A binder for the cupin domain-containing protein from Fournierella faced a chemically mixed site. Exposed strand backbone offered hydrogen bonds, which demand close approach and good geometry, while nonpolar side chains lay among charged ones of both signs.

The target sequence was: MKILCKDQLEEIRPKMAGGEGECTVHHILPAECAYGSGRLFAVNTLQPGCSVGYHKHQGEYEVYYILEGVGHVTEDGVEYDLAAGDMMQCRDGSSHSIENRTDKPLRFLALIINVRDPE

The series began from this helical minibinder of 76 residues: NLLHNPGLSPAEIFEEAVRQVRARAREVMTEESAEKYVRHLRRALEQILREARSDAEAARELRGVYRAWMLMMKPI

A model of the two together, with the target as the first chain:
């Protein structure tokens, strides 16, 4: 199954997770095609000064993979930058945010996947 | 939640799913984006109605898509 870029859903979320400005969410996998394995498979865009606010994951983890620009991440109180090709995982029970502190667009893949306990 | 009622027909599930997803999308997206979100949802639901082999399969698949699309919008 293939979905060309022009047929993919893109939507704008103001103040996503209590962040600043807007996050453009470009869905690369329709949610029904994940078979309950996760809830977000998207490329997000943050313009300068925009952010996804600090939030906690429970029963799930989130991966950020940077495609373009520099993202300033806070993860469980620890701050660092991610550039193109860098990744982070916010694990089950952890919290994170991402902000564009630069003058260029930030684009990153965002995946939210369910944690499956063996028992 | 009306979608928990096992007596709903596929058409009733379709309309209720659209109604609930639209209401949620309008809370988390711009108005223009919420309209796009609902148009994409309707296409997915319509495909289920075309391809399902029975009302029971249609009802199950429609509820599955509804749940998935609500989860994509889940607040953090």
């Amino acid at each position: 199954m293939k979905i060309l870029c022009k047929d993919q859903l893109e939507e704008i979320r103001p103040k996503m997770a209590g962040g600043e400005g807007e996050c453009t969410v470009h869905h690369i996998l329709p949610a029904e095609c994940a078979y309950g394995s996760g809830r977000l498979f998207a490329v997000n865009t943050l313009q300068p000064g925009c952010s996804v606010g600090y939030h906690k994951h429970q029963g799930e983890y989130e991966v950020y993979y940077i495609l373009e620009g520099v993202g300033h991440v806070t993860e469980d109180g620890v701050e660092y930058d991610l550039a193109a090709g860098d990744m982070m995982q916010c694990r089950d029970g952890s919290s994170h945010s991402i902000e564009n502190r630069t003058d260029k667009p930030l684009r990153f893949l965002a995946l939210i996947i369910n944690v499956r306990d063996p028992e | 939640n009306l979608l928990h009622n096992p007596g709903l027909s596929p058409a009733e599930i379709f309309e209720e799913a659209v109604r609930q997803v639209r209401a949620r999308a309008r809370e988390v997206m711009t108005e223009e984006s919420a309209e796009k979100y609902v148009r994409h949802l309707r296409r997915a639901l319509e495909q289920i109605l075309r391809e399902a082999r029975s009302d029971a399969e249609a009802a199950r698949e429609l509820r599955g898509v509804y749940r998935a699309w609500m989860l994509m919008m889940k607040p953090i």

All structures and binding effects described here were computed, not measured.

In the starting model, the binder's second helix and the loop before it lay along the target from Leu9 to Pro14. Its third helix met target Ala31 and Glu32, and its tail reached target Arg39 and His55. Each step made one mutation in the incumbent, the best binder up to that point.

The first step changed His40 to Lys, and predicted affinity fell. In the second helix, the histidine had rested against target Leu9, whereas the lysine variant could not be placed on the target with confidence. A flexible, charged chain may have been a poorer partner for leucine than a flat ring. The starting design remained the incumbent.

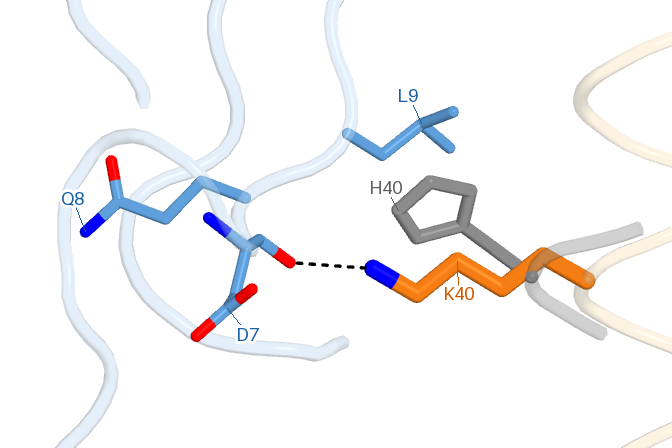
His40 to Lys near target Asp7, Gln8 and Leu9, with the old side chain in gray, the new one in orange and target residues in blue. The close-ups each come from a single predicted structure, whose polar contacts are dashed; the discussion ignores those that don't recur across predictions.

Val28 to Leu, in the first helix, was also expected to hurt. Valine had only grazed target Ile12, Arg13 and Pro14, and leucine grazed just the latter two. Such marginal contacts did not explain the result, and valine stayed.

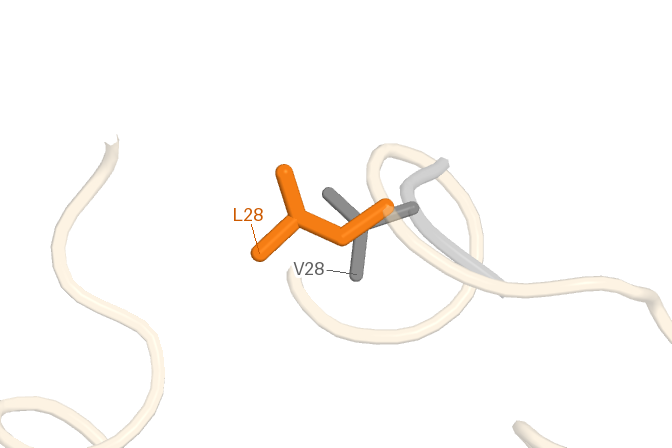
Val28 to Leu, with no target residue near enough to be drawn.

With Ala68 to Gly, predicted affinity fell sharply. The alanine, in the third helix, had fitted against target Ala31 and Glu32, and without it no reliable binding arrangement emerged. Glycine lacks the methyl group and tends to loosen helices, and either effect could have contributed. Alanine was retained.

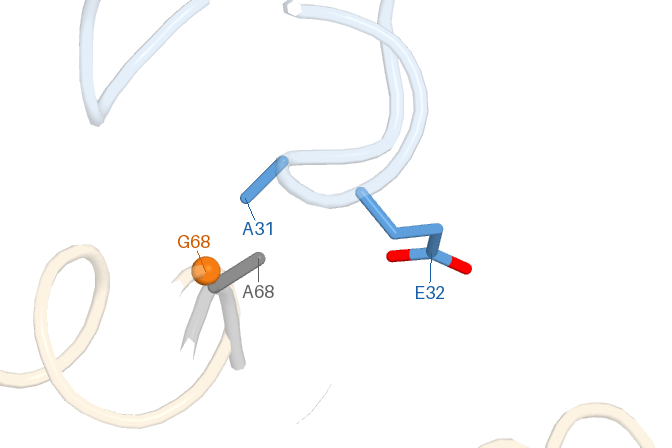
Ala68 to Gly beside target Ala31 and Glu32.

Changing Lys74 to Leu in the tail increased predicted affinity. The lysine had lain against target Arg39 and hydrogen-bonded to it through the binder backbone, bringing two positive charges together. Leucine preserved both the packing and the bond, so relief from repulsion was the likely benefit. This variant became the incumbent.

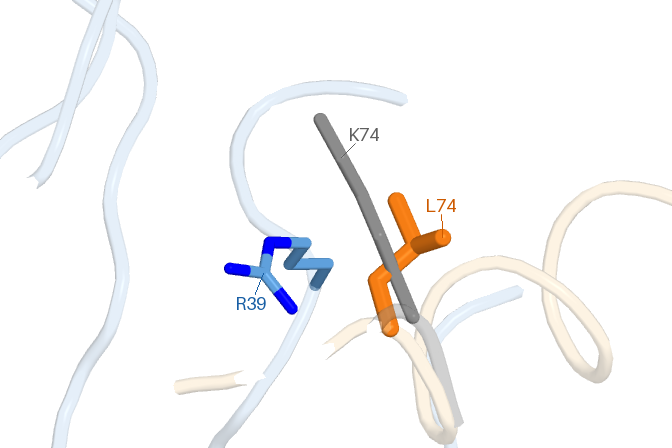
Lys74 to Leu beside target Arg39.

At the same position, the Leu74 to Arg variant was predicted to bind far more weakly. Arginine kept the backbone bond and formed a salt bridge with target Glu60, but it returned positive charge to the vicinity of target Arg39. Binder Leu71 also lost its contact with that residue, and binder Met72 lost its backbone bond to target Arg13. The salt bridge apparently could not repay these costs, so leucine stayed.

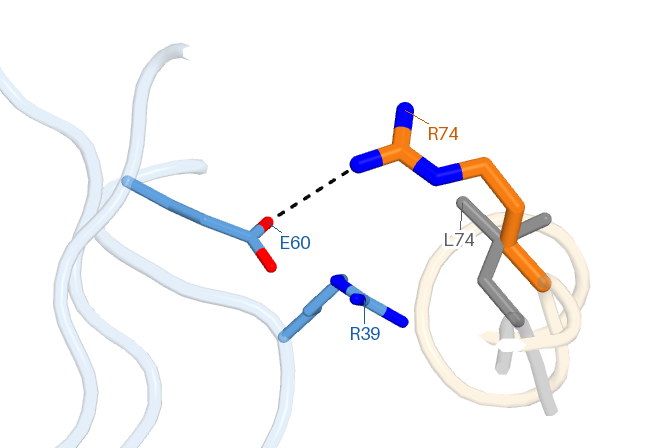
Leu74 to Arg with target Arg39 and Glu60.

Predicted affinity decreased on changing Thr30 to Tyr, in the loop before the second helix. Both residues touched target Ile12 and Pro14, and tyrosine added a hydrogen bond to target Glu22. However, the bond between the backbones of binder Thr30 and target Ile12 disappeared, suggesting that this main-chain pairing was worth more than the new bond. The mutation was dropped.

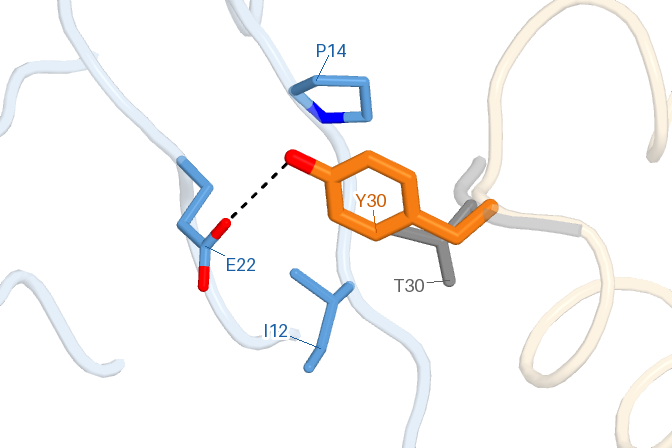
Thr30 to Tyr with target Ile12, Pro14 and Glu22.

Ser33 to Val, in the second helix, was expected to hurt severely. Serine had sat against target Glu11 while hydrogen-bonding to the backbone of target Ile12. The variant had no dependable placement, plausibly because valine brought branched bulk and no hydroxyl to a close polar contact. The incumbent stood.

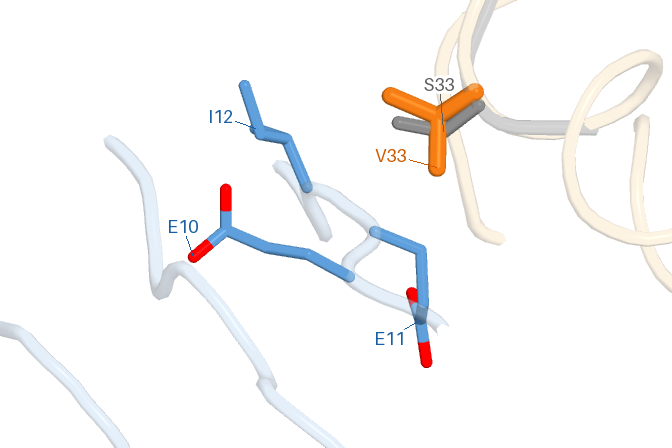
Ser33 to Val, superimposed on the earlier design's pose, with target Glu10, Glu11 and Ile12.

A large fall in predicted affinity followed Met73 to Arg, in the third helix. Methionine had only brushed target Arg13, and the variant's position on the target was uncertain, so contacts offered little explanation. A new positive charge near that target arginine was one possible cause. Methionine was kept.

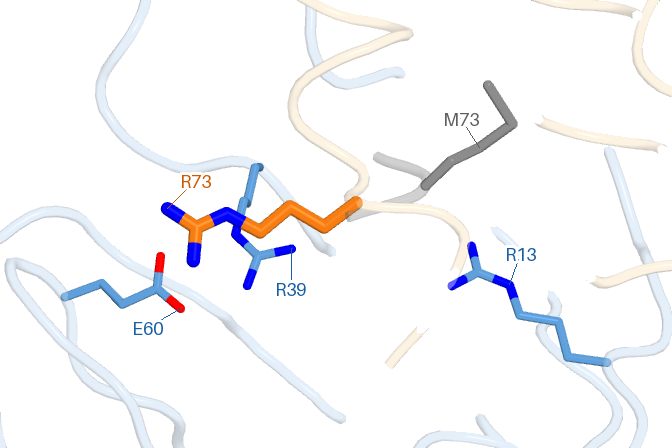
Met73 to Arg, overlaid on the earlier design's pose, with target Arg13, Arg39 and Glu60.

The next step changed Met29 to Gln, and predicted affinity decreased greatly. This loop methionine had leaned on target Glu11, whereas glutamine merely skimmed target Glu11, Ile12 and Arg13. Binder Ser33 lost its packing against target Glu11, and binder Leu71 lost a backbone bond to target Arg39. New contacts from binder Tyr37 to target Glu11 and binder Ile76 to target Ala17 evidently did not compensate. Although similar in length, the polar amide seemed to seat the loop less well, and it was not adopted.

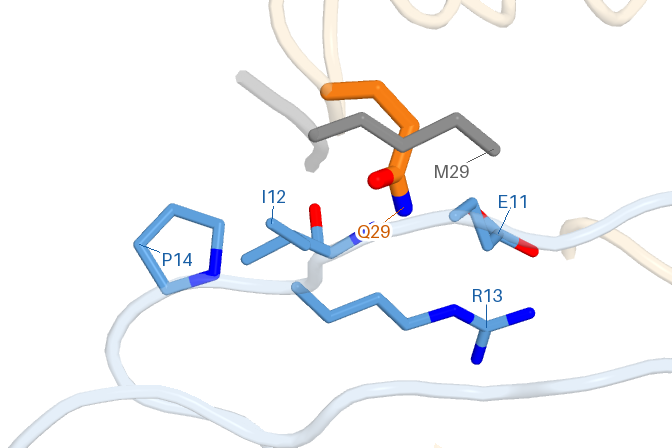
Met29 to Gln along target Glu11, Ile12, Arg13 and Pro14.

Met72 to Ser, in the third helix, gave a design predicted to bind more tightly. Serine surrendered methionine's packing against target His27 and Ala31 but kept the binder's backbone bond to target Arg13. Lost contacts alone could not account for a gain, though a small polar residue may have been easier to accommodate there. Ser72 joined Leu74 in the incumbent.

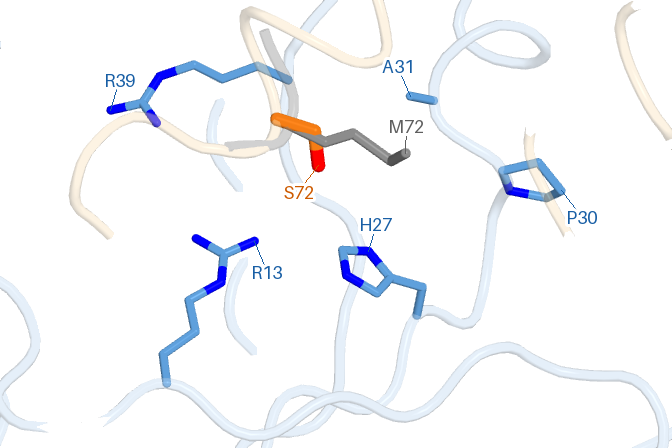
Met72 to Ser among target Arg13, His27, Pro30, Ala31 and Arg39.

Ala68 to Leu left predicted affinity about the same. Leucine met target Ala31 and Glu32 as alanine had, while binder Trp69 gained packing against target Glu32 and binder Pro75 against target Ala17. Taken with the glycine result, this suggested that a helix-favoring residue with some nonpolar surface sufficed. The incumbent kept alanine.

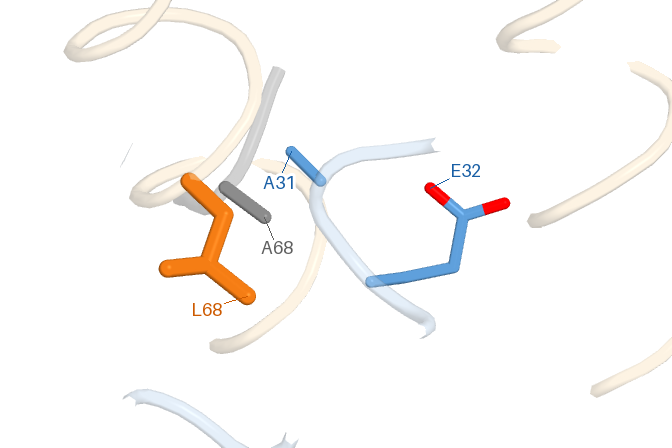
Ala68 to Leu beside target Ala31 and Glu32.

Predicted affinity fell steeply with Met29 to Arg. Methionine's partner, target Glu11, might have seemed to invite a salt bridge, yet no convincing complex was modelled. The original contact probably relied on fit against the glutamate's carbon chain, which an opposite charge did not guarantee. Methionine again stayed.

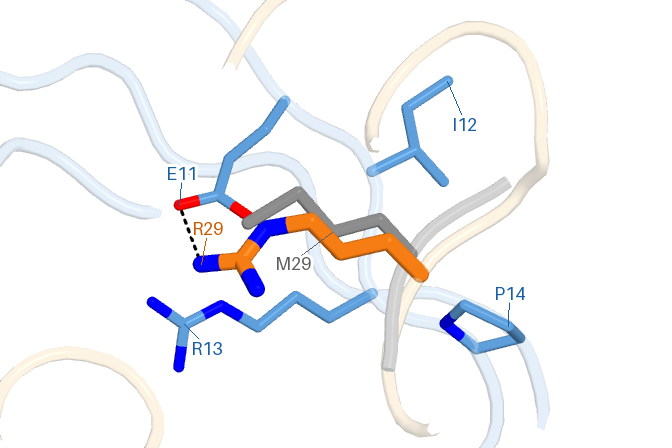
Met29 to Arg along target Glu11, Ile12, Arg13 and Pro14.

Trp69 to Tyr, in the third helix, was expected to help. Tryptophan had touched target Leu9 and hydrogen-bonded to target Glu32. Tyrosine gave up the leucine contact, still made the hydrogen bond, and settled against target Ala31 and Glu32. Binder Ala44 came into contact with that glutamate as binder Ala68 left it. In the binder's tail, Leu74 gained a backbone bond to target Arg13, and Pro75 reached target Ala17. The smaller ring may have let the whole binder sit better, and it was carried forward.

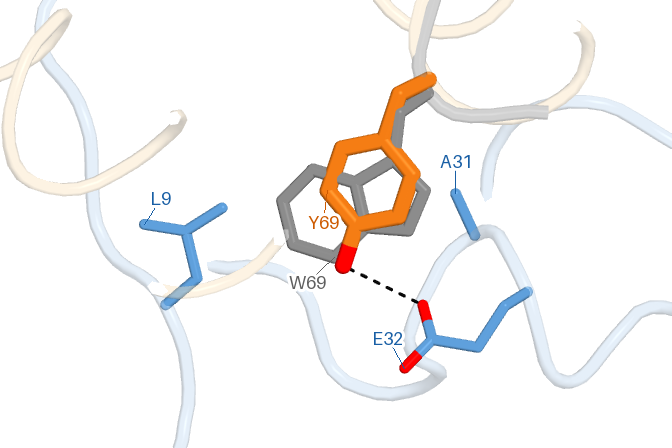
Trp69 to Tyr with target Leu9, Ala31 and Glu32.

Reverting Leu74 to Lys in this new incumbent decreased predicted affinity. Lysine maintained the packing and backbone bond with target Arg39 but lost the bond to target Arg13. Binder Pro75 lost its contacts with target Ala17, Arg39 and His55, although binder Ile76 picked up the histidine. No close approach of like charges appeared this time, but the result again suggested that a neutral residue suited this arginine-bearing surface. Leucine was retained.

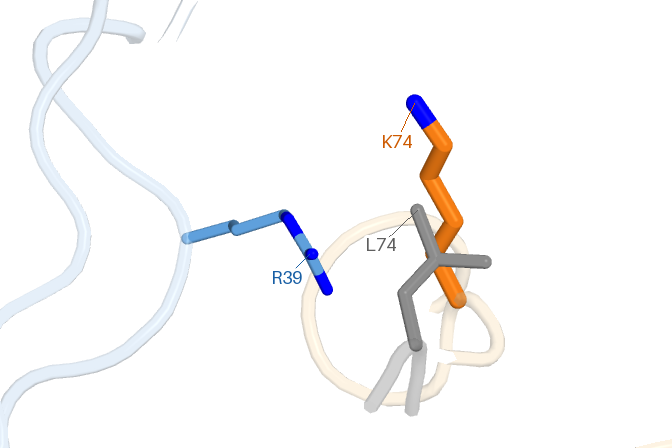
Leu74 to Lys beside target Arg39.

The Ala44 to Tyr variant was predicted to bind more weakly. From the second helix, alanine had touched target Glu32. Tyrosine kept that contact, added a hydrogen bond to it and reached target Pro30, but binder Tyr69 lost its hold on target Ala31. The added ring may have disturbed the neighboring helix's fit, and the incumbent was unchanged.

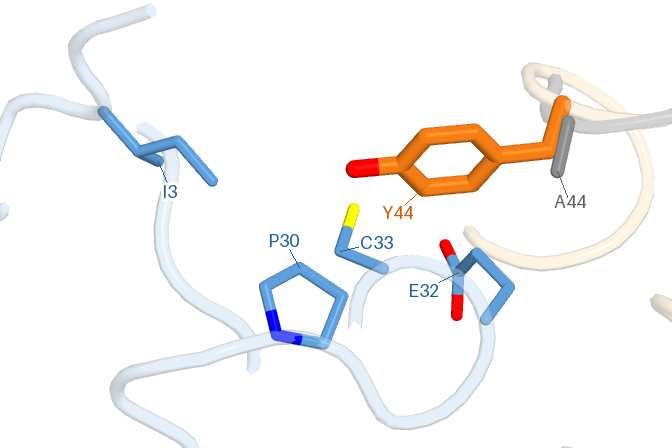
Ala44 to Tyr with target Ile3, Pro30, Glu32 and Cys33.

Lys36 to Arg, also in the second helix, made no appreciable difference to predicted affinity. Each side chain donated a hydrogen bond to the backbone of target Glu10, so either long, basic residue appeared adequate. Lysine remained.

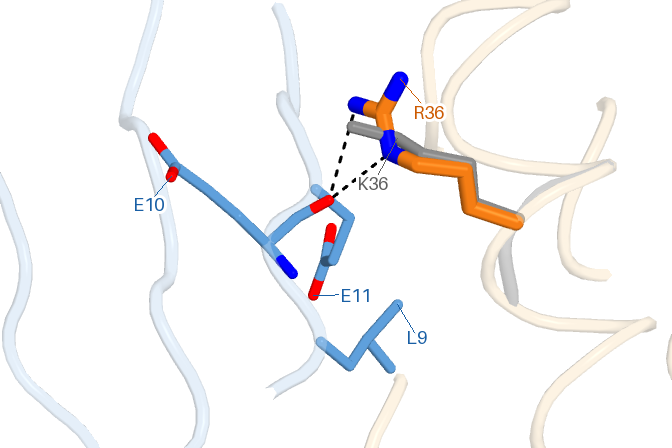
Lys36 to Arg near target Leu9, Glu10 and Glu11.

Changing Ser33 to Phe caused a large decrease in predicted affinity. The ring spread over target Glu10, Glu11 and Ile12 but could not replace serine's hydrogen bond to the target backbone. Binder Thr30 lost its packing against target Ile12, binder Lys36 its bond to target Glu10, and binder Leu74 its bond to target Arg13. As with valine, a larger nonpolar group seemed incompatible with close approach to the strand. Serine stayed.

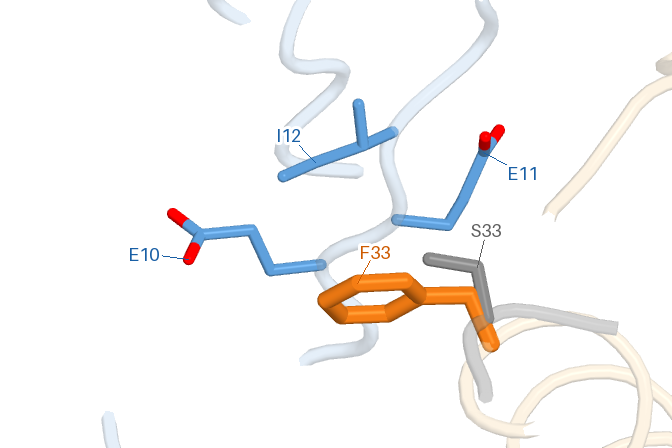
Ser33 to Phe with target Glu10, Glu11 and Ile12.

Predicted affinity held roughly steady with Ser72 to Thr. Threonine preserved the backbone bond to target Arg13 and added a hydrogen bond to the backbone of target Arg39. That bond may only have repaid the cost of taking polar groups out of water. The incumbent kept serine.

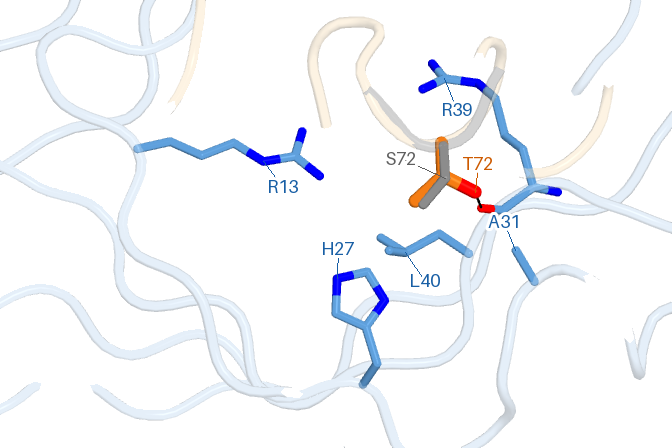
Ser72 to Thr among target Arg13, His27, Ala31, Arg39 and Leu40.

Met29 to Trp was expected to hurt greatly. Where methionine had nestled against target Glu11, tryptophan yielded no trustworthy model of the complex and was rejected. Alongside glutamine and arginine, it suggested that this loop position needed a slender, flexible shape as well as nonpolar character.

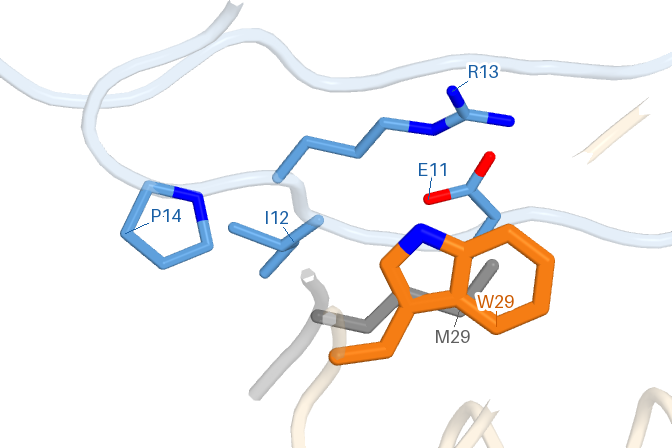
Met29 to Trp along target Glu11, Ile12, Arg13 and Pro14.

The best design of the series combined Lys74 to Leu, Met72 to Ser and Trp69 to Tyr. It was predicted to bind far more tightly than the start, and its interface was modelled with confidence.

Its sequence was: NLLHNPGLSPAEIFEEAVRQVRARAREVMTEESAEKYVRHLRRALEQILREARSDAEAARELRGVYRAYMLSMLPI

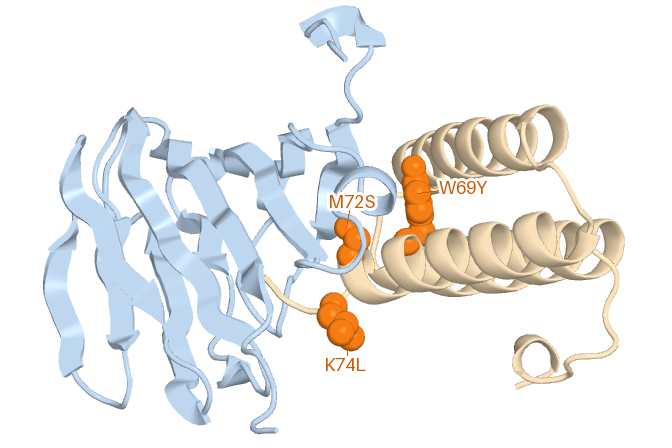
The whole final complex, with the target in pale blue, the binder in pale orange and side chains that differ from the start as orange spheres.

Along the target's strand from Glu10 to Pro14, the predictions favored a close fit secured by hydrogen bonds to the backbone. The binder supplied a flexible, nonpolar Met29, a Thr30 paired through its main chain, a small hydroxyl-bearing Ser33, and lysine or arginine at position 36. Against target Leu9, histidine was preferred to lysine at binder position 40. At target Ala31 and Glu32, the preferred binder residues were a small Ala44, alanine or leucine at 68, and a tyrosine at 69 that could both pack and donate a hydrogen bond.

Near target Arg13 and Arg39, the predictions favored serine or threonine at binder position 72 and neutral leucine at 74, with the binder backbone making the hydrogen bonds. Binder Pro75 and Ile76 extended the final interface, the latter against target Met16, Val25, Leu40 and Ile112, although neither was varied. The binder features disfavored were positive charge at 73 or 74, glycine at 68, larger nonpolar groups at 33, and bulky rings at 29, 30 or 44. An added salt bridge or hydrogen bond did not raise predicted affinity in itself, and several came at the expense of contacts already in place.